# A nanobody against a DUF3775 protein, swap by swap

The starting design is a nanobody that meets its target, a DUF3775 domain-containing protein from Hyphomicrobiales, with all three binding loops (CDRs). Everything said here about structures and binding comes from computation, not measurement.

Target: MTIRDESPVELNISVSTVHEIILHARAYDVKVAPGVGAEGSNPIDDDEMRILESRRDDYTGPELRAVINGLNDSEAVDLIALAWIGRGDFDRASFEEARALAVDRHGDKNADYLMGMPLLGDYLEEGLAELGHPVSEEGE

Starting nanobody: QVQLVESGGGLVQPRGSLRLSCAASGFTDDIIFMSWYRQAPGKEREMVSTIVVELGITNYSDSVKGRFTISRDNAKNTVYLHMNSLKPEDTAVYYCNAETGYDNPWGQGTQVTVSS

Co-folded model of the target and the binder:
């Protein structure tokens, strides 16, 4: 038996698969970065952001969608729950409630839903850390 | 689409109370979460409180636990933020947010100012 509250929570999606999705989500977020309120310090950067936004569906979007759509139901459910925990909608103590809601709410539109989250990659990383799976590389 | 209209912001004294309202309209049956965020001058927007609409589960940031309460009126698709024991550091623009599974619209924000 375990008495450590900080033990890693077992997930139906492998941590390595979540890390792959984080990488794709961060590449997607950079190209469509939603930081509209803080940006604009460089006009050239603004023009390049518009170009990047117009290209998002050409490369990073289809790749992220393909990875998400390749998940089985239990993997997709846990991915959604991780995102919710990282965003602050649930915490470690309510993870099972988050998982149960994701069972009810997941479907054919998981990729559309997740790709619509600004900072999805950051949320997934924070969700993993909350559940005892912090980034093992240098996290600045 | 879901539209959100906030109300109830204003100027209030320290230790005072205020109730914010957020009315949702449109395709409200799809709402999974309703949340309050706030952004103080010079700071990043931060989560204040959220409610899981179907389950009634509520969460609060540590800075507001015990002082703020989120609640929901299902018949009116309205969430409230009851703010008690207000402090100057609670001064911010408060934003309502809804999450529907395919988008997450924001309200325009309502100013809360706590001053002596």
């Amino acid at each position: 038996m375990t008495i450590r509250d900080e033990s890693p929570v077992e997930l139906n999606i492998s941590v390595s698969t979540v890390h792959e999705i984080i990488l794709h989500a961060r590449a997607y977020d950079v190209k469509v970065a939603p930081g509209v309120g803080a940006e604009g310090s460089n006009p050239i950067d603004d023009d390049e952001m518009r170009i990047l936004e117009s290209r998002r569906d050409d490369y990073t979007g289809p790749e992220l969608r393909a990875v998400i759509n390749g998940l089985n139901d239990s993997e997709a459910v846990d991915l959604i729950a991780l995102a919710w925990i990282g965003r602050g909608d649930f915490d470690r103590a309510s993870f099972e409630e988050a998982r149960a809601l994701a069972v009810d709410r997941h479907g054919d539109k998981n990729a559309d839903y997740l790709m619509g989250m600004p900072l999805l990659g950051d949320y997934l990383e924070e969700g993993l850390a909350e559940l005892g799976h912090p980034v093992s590389e240098e996290g600045e | 689409q879901v539209q959100l209209v906030e109300s109830g912001g204003g100027l209030v004294q320290p230790r005072g109370s205020l109730r914010l309202s957020c009315a949702a309209s449109g395709f409200t049956d799809d709402i999974i979460f309703m949340s309050w965020y706030r952004q103080a001058p010079g700071k990043e927007r931060e989560m204040v409180s959220t409610i899981v609409v179907e389950l009634g589960i509520t969460n609060y940031s540590d800075s507001v636990k015990g002082r703020f309460t989120i609640s929901r009126d299902n018949a009116k698709n309205t969430v409230y933020l009851h703010m008690n024991s207000l402090k100057p550091e609670d001064t911010a623009v408060y934003y309502c947010n809804a999450e529907t599974g395919y988008d997450n619209p924001w309200g325009q924000g309502t100013q809360v100012t706590v001053s002596s």

Residues are numbered sequentially along each chain, not by an antibody scheme.

In CDR1, I32 rests against the target's L101 and R105, and F33 lies among its W84, D89, F90 and L101. CDR2 covers a target loop: T50 touches D89, N59 hydrogen-bonds to the D89 backbone, and V52 and I57 lean on F90, with I57 also reaching the target's E97. The binder's E54 forms a salt bridge with target R105 but sits near the like-charged D104. In CDR3, E99 pairs with the target's R87 and hydrogen-bonds to its Y113.

Each step changes the reference, the best design so far, which is initially the starting nanobody.

## CDR2 and CDR3

What happens with T50L/Y102F, which makes one residue in each loop more hydrophobic? The variant is predicted to bind worse. The binder's T50 lay against target D89, while its Y102 only grazed K109 and Y113. Both swaps remove a hydroxyl, and leucine may be a poor neighbor for a charged aspartate, but the variant has no reliable placement to show which matters.

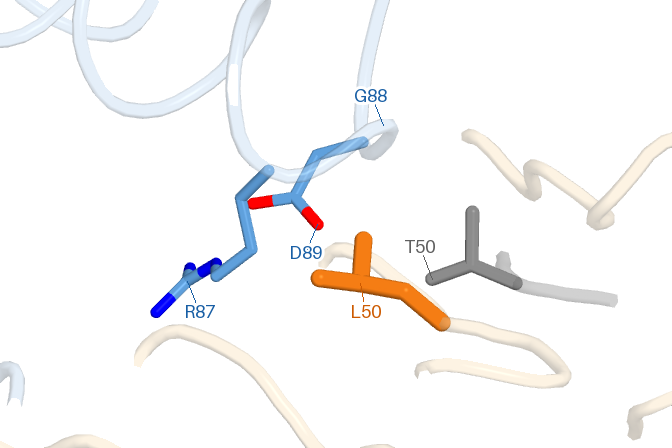
T50L beside the target's R87, G88 and D89, with the old side chain gray, the new one orange and target residues blue. These views use one predicted model apiece and draw its polar contacts as dashes; the description keeps to bonds found in a majority of the models.

How does V52F/N104D fare, with a ring added to CDR2 and a charge to CDR3? Predicted binding is worse. The binder's V52 sat against target F90, and its N104 had no lasting contact. A phenylalanine could crowd the space that valine fills, though with the variant's position uncertain, that remains a guess.

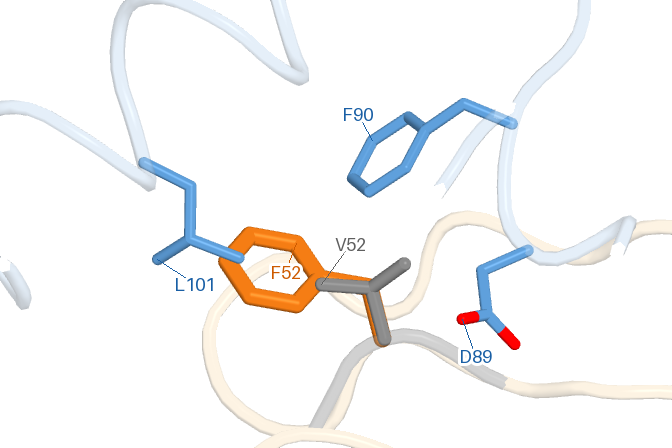
V52F near the target's D89, F90 and L101, with the variant laid onto the earlier design's pose.

## The face around target R105 and Y113

What about I31Y/G101V, which enlarges residues in CDR1 and CDR3? This design is predicted to bind far better and becomes the reference. The binder's I31 only brushed target R105, whereas Y31 makes a backbone hydrogen bond to it. G101 hardly reached the target's Y113, but V101 rests against both Y113 and R105.

The binder's Y102 also gains a hydrogen bond to target D108 and contact with K109, while I57 lets go of E97. Valine plausibly fills space that glycine left empty, but this step alone cannot divide the credit.

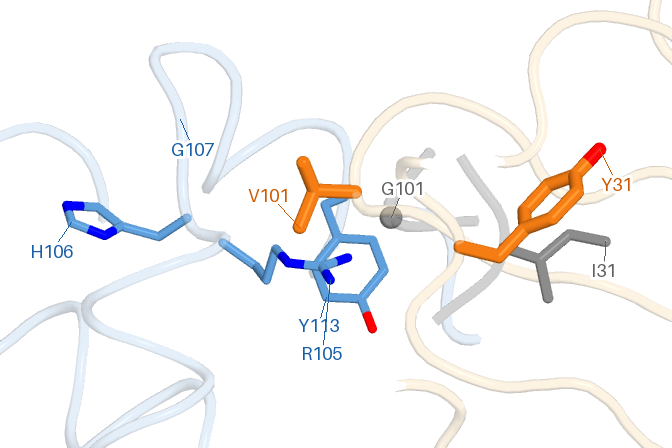
G101V and I31Y with the target's R105, H106, G107 and Y113.

## Around target W84, R87 and F90

Where does F33G/E99I lead, removing a ring from CDR1 and an acid from CDR3? To far worse predicted binding. F33 lay against the target's W84, D89 and F90, and E99 held its R87 and Y113. Glycine offers no side chain, and isoleucine's can form neither a salt bridge nor a hydrogen bond. Either loss could explain why the model finds no dependable pose.

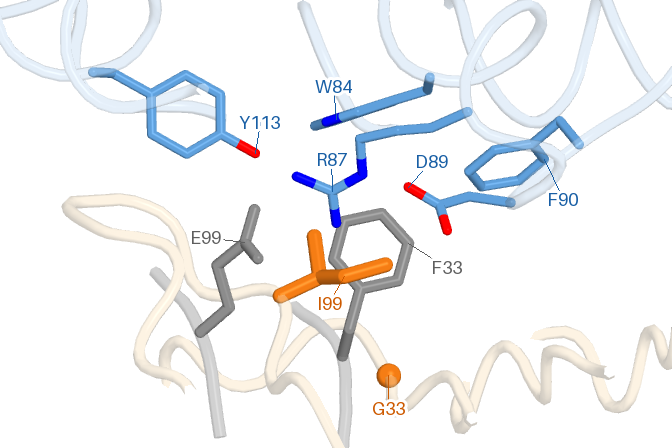
E99I and F33G among the target's W84, R87, D89, F90 and Y113.

And L55I/N59T, two modest swaps in CDR2? The pair is predicted to bind far worse. Binder residue 55 moves from target F90 to E97. Where N59 bonded to the backbone of target D89, T59 bonds to that of G88 and touches D89 and F90.

The binder's M47, T50 and I57 pick up contacts, but the hydrogen bonds from its Y31 to R105 and its Y102 to D108 disappear. Both new side chains branch close to the backbone, which may alter how the loop settles.

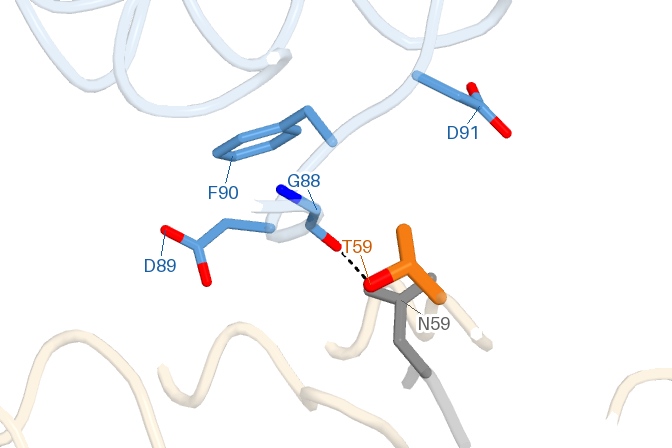
N59T next to the target's G88, D89, F90 and D91.

What does F33L do alone, keeping this CDR1 position hydrophobic? Binding is predicted to be far worse. The ring's contacts with target W84, D89 and F90 give way to a complex that cannot be placed with confidence. As this is a single swap, the loss belongs to position 33. Leucine probably lacks the broad, flat surface that suits two aromatic neighbors.

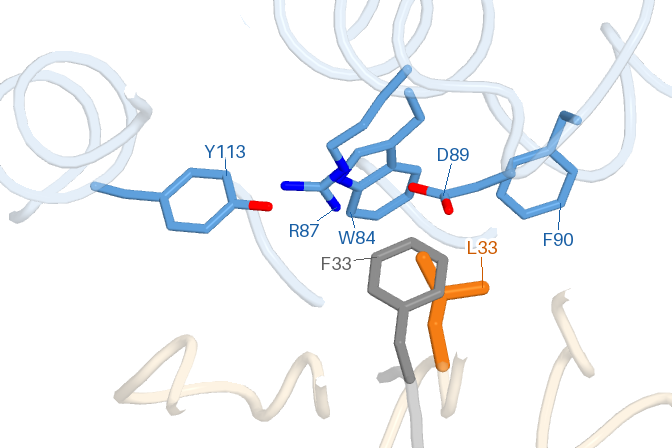
F33L with the target's W84, R87, D89, F90 and Y113.

## CDR1 and its neighboring loops

What follows from Y31I, which restores the original CDR1 residue? The design is predicted to bind better and takes over as the reference. I31 keeps the backbone hydrogen bond to target R105, so that bond needs no tyrosine. The binder's Y102 loses its bond to D108, and the contacts do not explain the gain.

The reference now differs from the start only by G101V, which shows that the valine is enough to account for the earlier improvement.

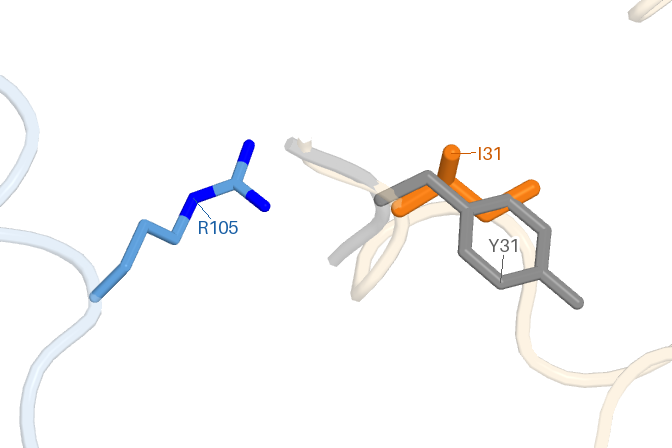
Y31I beside target R105, with the old binder laid onto the new pose.

How does the reference respond to N59G/V101A, which trims CDR2 and CDR3? The trimmed version is predicted to bind far worse. N59 bonded to the backbone of target G88 and D89, but glycine merely skims G88. A101 keeps neither of valine's contacts with target R105 and Y113.

The binder's D30 and I31 also lose their backbone bonds to R105, and I32 leaves W84, while T50 and L55 gain contacts with D89 and E97. The result fits a need for bulk at binder position 101, although the missing asparagine may contribute.

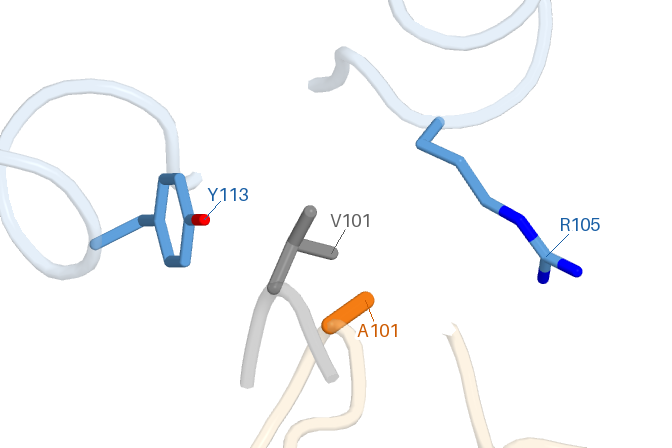
V101A with the target's R105 and Y113.

What comes of L55I/E99S, a reshaped side chain in CDR2 and a smaller one in CDR3? Predicted binding is far worse. I55 loses leucine's contact with target F90. S99 still hydrogen-bonds to Y113 but, being short and neutral, cannot keep the salt bridge with R87.

The nanobody shifts, bringing framework residues S35, Y37 and M47 onto the target's D89, R87 and G88. Meanwhile its D30 and I31 release R105, and I32 releases W84. The new contacts apparently do not replace the old.

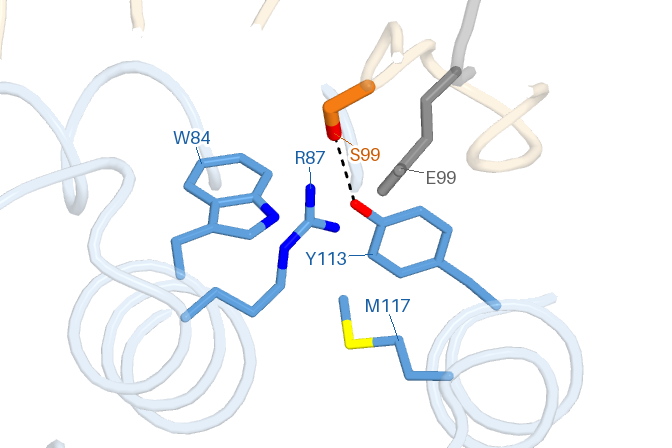
E99S near the target's W84, R87, Y113 and M117.

Does T100L, in CDR3, make a difference? It is predicted to bind about the same, so the reference stays. Threonine and leucine both make only glancing contact with target Y113. The binder's V101 gains contact with K109, and I31 loses its backbone bond to R105. Position 100 seems too far from the target surface for extra hydrophobic bulk to matter much.

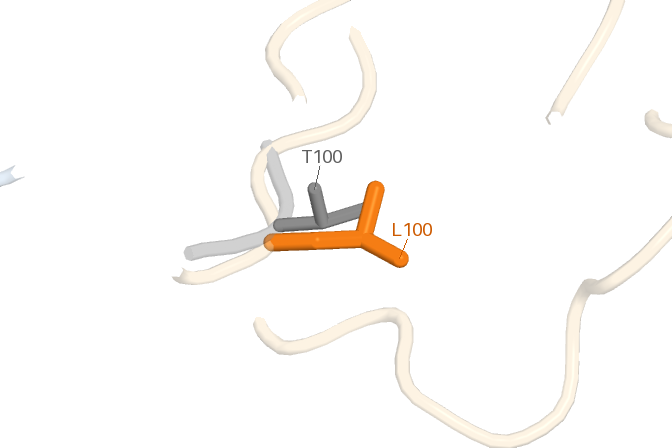
T100L, with no target residue close enough to be drawn.

## Around target D89 and R87

What if T50H/N59Y puts two rings into CDR2? The result is predicted to bind far worse. H50 forms a hydrogen bond to target D89, which threonine only brushed. Y59 lies against D89 and bonds to its backbone but loses asparagine's bond to G88, and the binder's L55 gains contact with E97. These contacts do not account for so large a drop, though the rings may fit awkwardly against the loop.

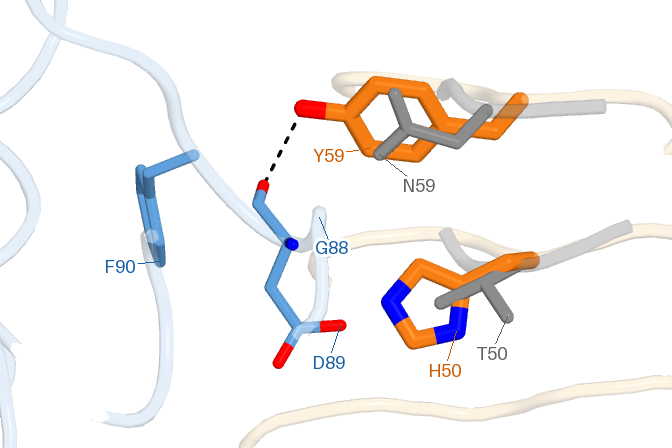
N59Y and T50H against the target's G88, D89 and F90.

How about F33M/E99D, which keeps a hydrophobic residue in CDR1 and an acid in CDR3? This variant is predicted to bind far worse. M33 still touches target W84, D89 and F90, and D99 still engages R87 and Y113. Yet the pose moves: the binder's T50 now bonds to D89, and I31 loses its backbone bond to R105. A flexible methionine and a shorter acid may reach the same partners only by sacrificing fit elsewhere.

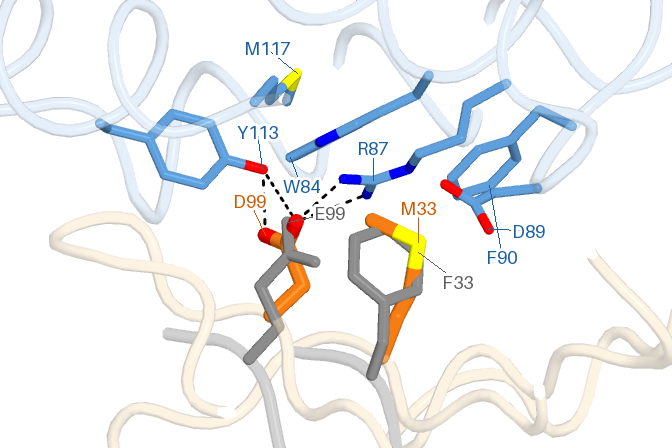
F33M and E99D with the target's W84, R87, D89, F90, Y113 and M117.

What is the effect of D29Y/E99G, which removes an acid from both CDR1 and CDR3? Far worse binding is predicted. The binder's D29 made a backbone hydrogen bond to target R105, and E99 engaged R87 and Y113. No trustworthy pose emerges. Losing the glutamate is a likely cause, since every variant that replaces it has fared poorly, but each carried a second swap.

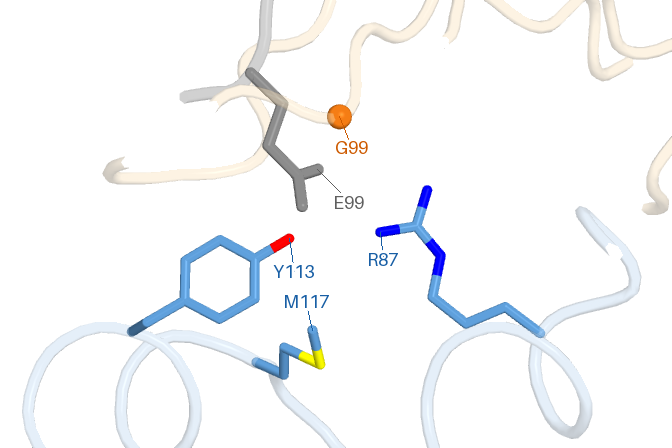
E99G near the target's R87, Y113 and M117.

What does F33W/T50A bring, with a larger ring in CDR1 and a smaller side chain in CDR2? It is predicted to bind far worse. F33 fitted against target W84, D89 and F90, while T50 had only slight contact with D89. The variant's placement is unresolved. Tryptophan may be too large for the site, although the alanine cannot be ruled out.

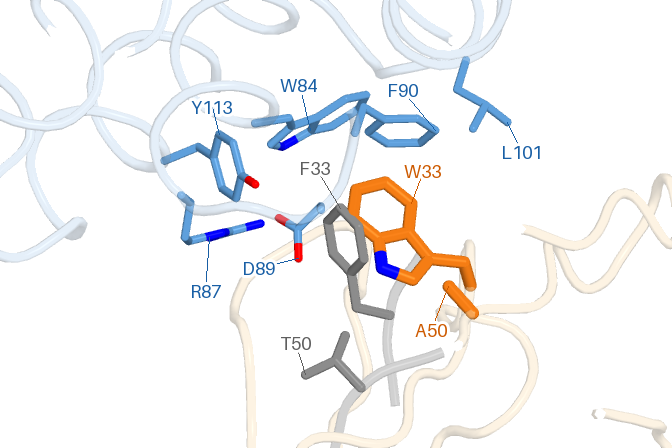
F33W and T50A among the target's W84, R87, D89, F90, L101 and Y113.

## On either side of target R105

What results from E54Q/V101F, which neutralizes a CDR2 residue and enlarges one in CDR3? The design is predicted to bind better and becomes the reference. Q54 trades the salt bridge with target R105 for a hydrogen bond, touches the target's L101, and no longer sets a negative charge beside D104.

Where valine met R105 and Y113, the binder's F101 also reaches target I80, H106, K109 and N110. Less repulsion and fuller packing are both plausible causes, and neither swap is tested alone.

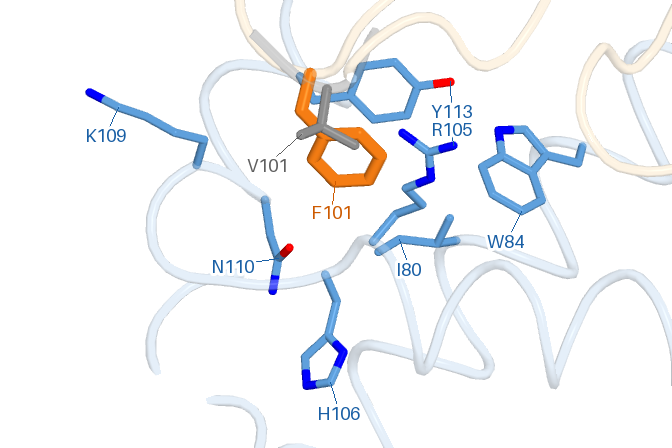
V101F with the target's I80, W84, R105, H106, K109, N110 and Y113.

## What this target wants

The best design overall is the starting nanobody with E54Q/G101F. It has a confidently modelled interface and is predicted to bind far better than the start.

Final nanobody: QVQLVESGGGLVQPRGSLRLSCAASGFTDDIIFMSWYRQAPGKEREMVSTIVVQLGITNYSDSVKGRFTISRDNAKNTVYLHMNSLKPEDTAVYYCNAETFYDNPWGQGTQVTVSS

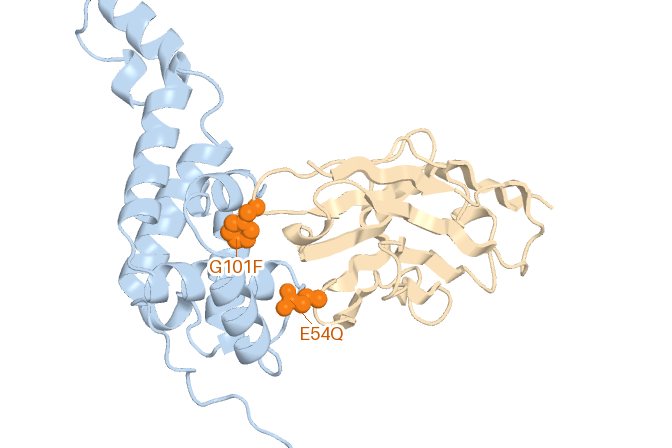
The whole final complex, with the target pale blue, the binder pale orange and side chains that differ from the start as orange spheres.

The predictions favor a substantial hydrophobic side chain at binder position 101, against target R105 and Y113. Valine improves on glycine, and phenylalanine reaches further in the best design. They also favor phenylalanine at 33, beside target W84 and F90, where even leucine is a poor substitute.

On evidence from paired swaps, they favor glutamate at binder position 99 for target R87 and Y113, asparagine at 59 for the G88 and D89 backbone, and neutral glutamine at 54, between D104 and R105. The binder's V52, L55 and I57 cover target F90, while residues 29 to 31 hold R105 through backbone hydrogen bonds. Isoleucine is preferred to tyrosine at 31, and position 100 accepts threonine or leucine.

The predictions argue against replacing the binder's F33 or E99, shrinking residue 101, or adding bulk at 50, 52 and 59. They also warn against judging a swap by its new contacts alone, since several variants gain some and are still predicted to bind far worse.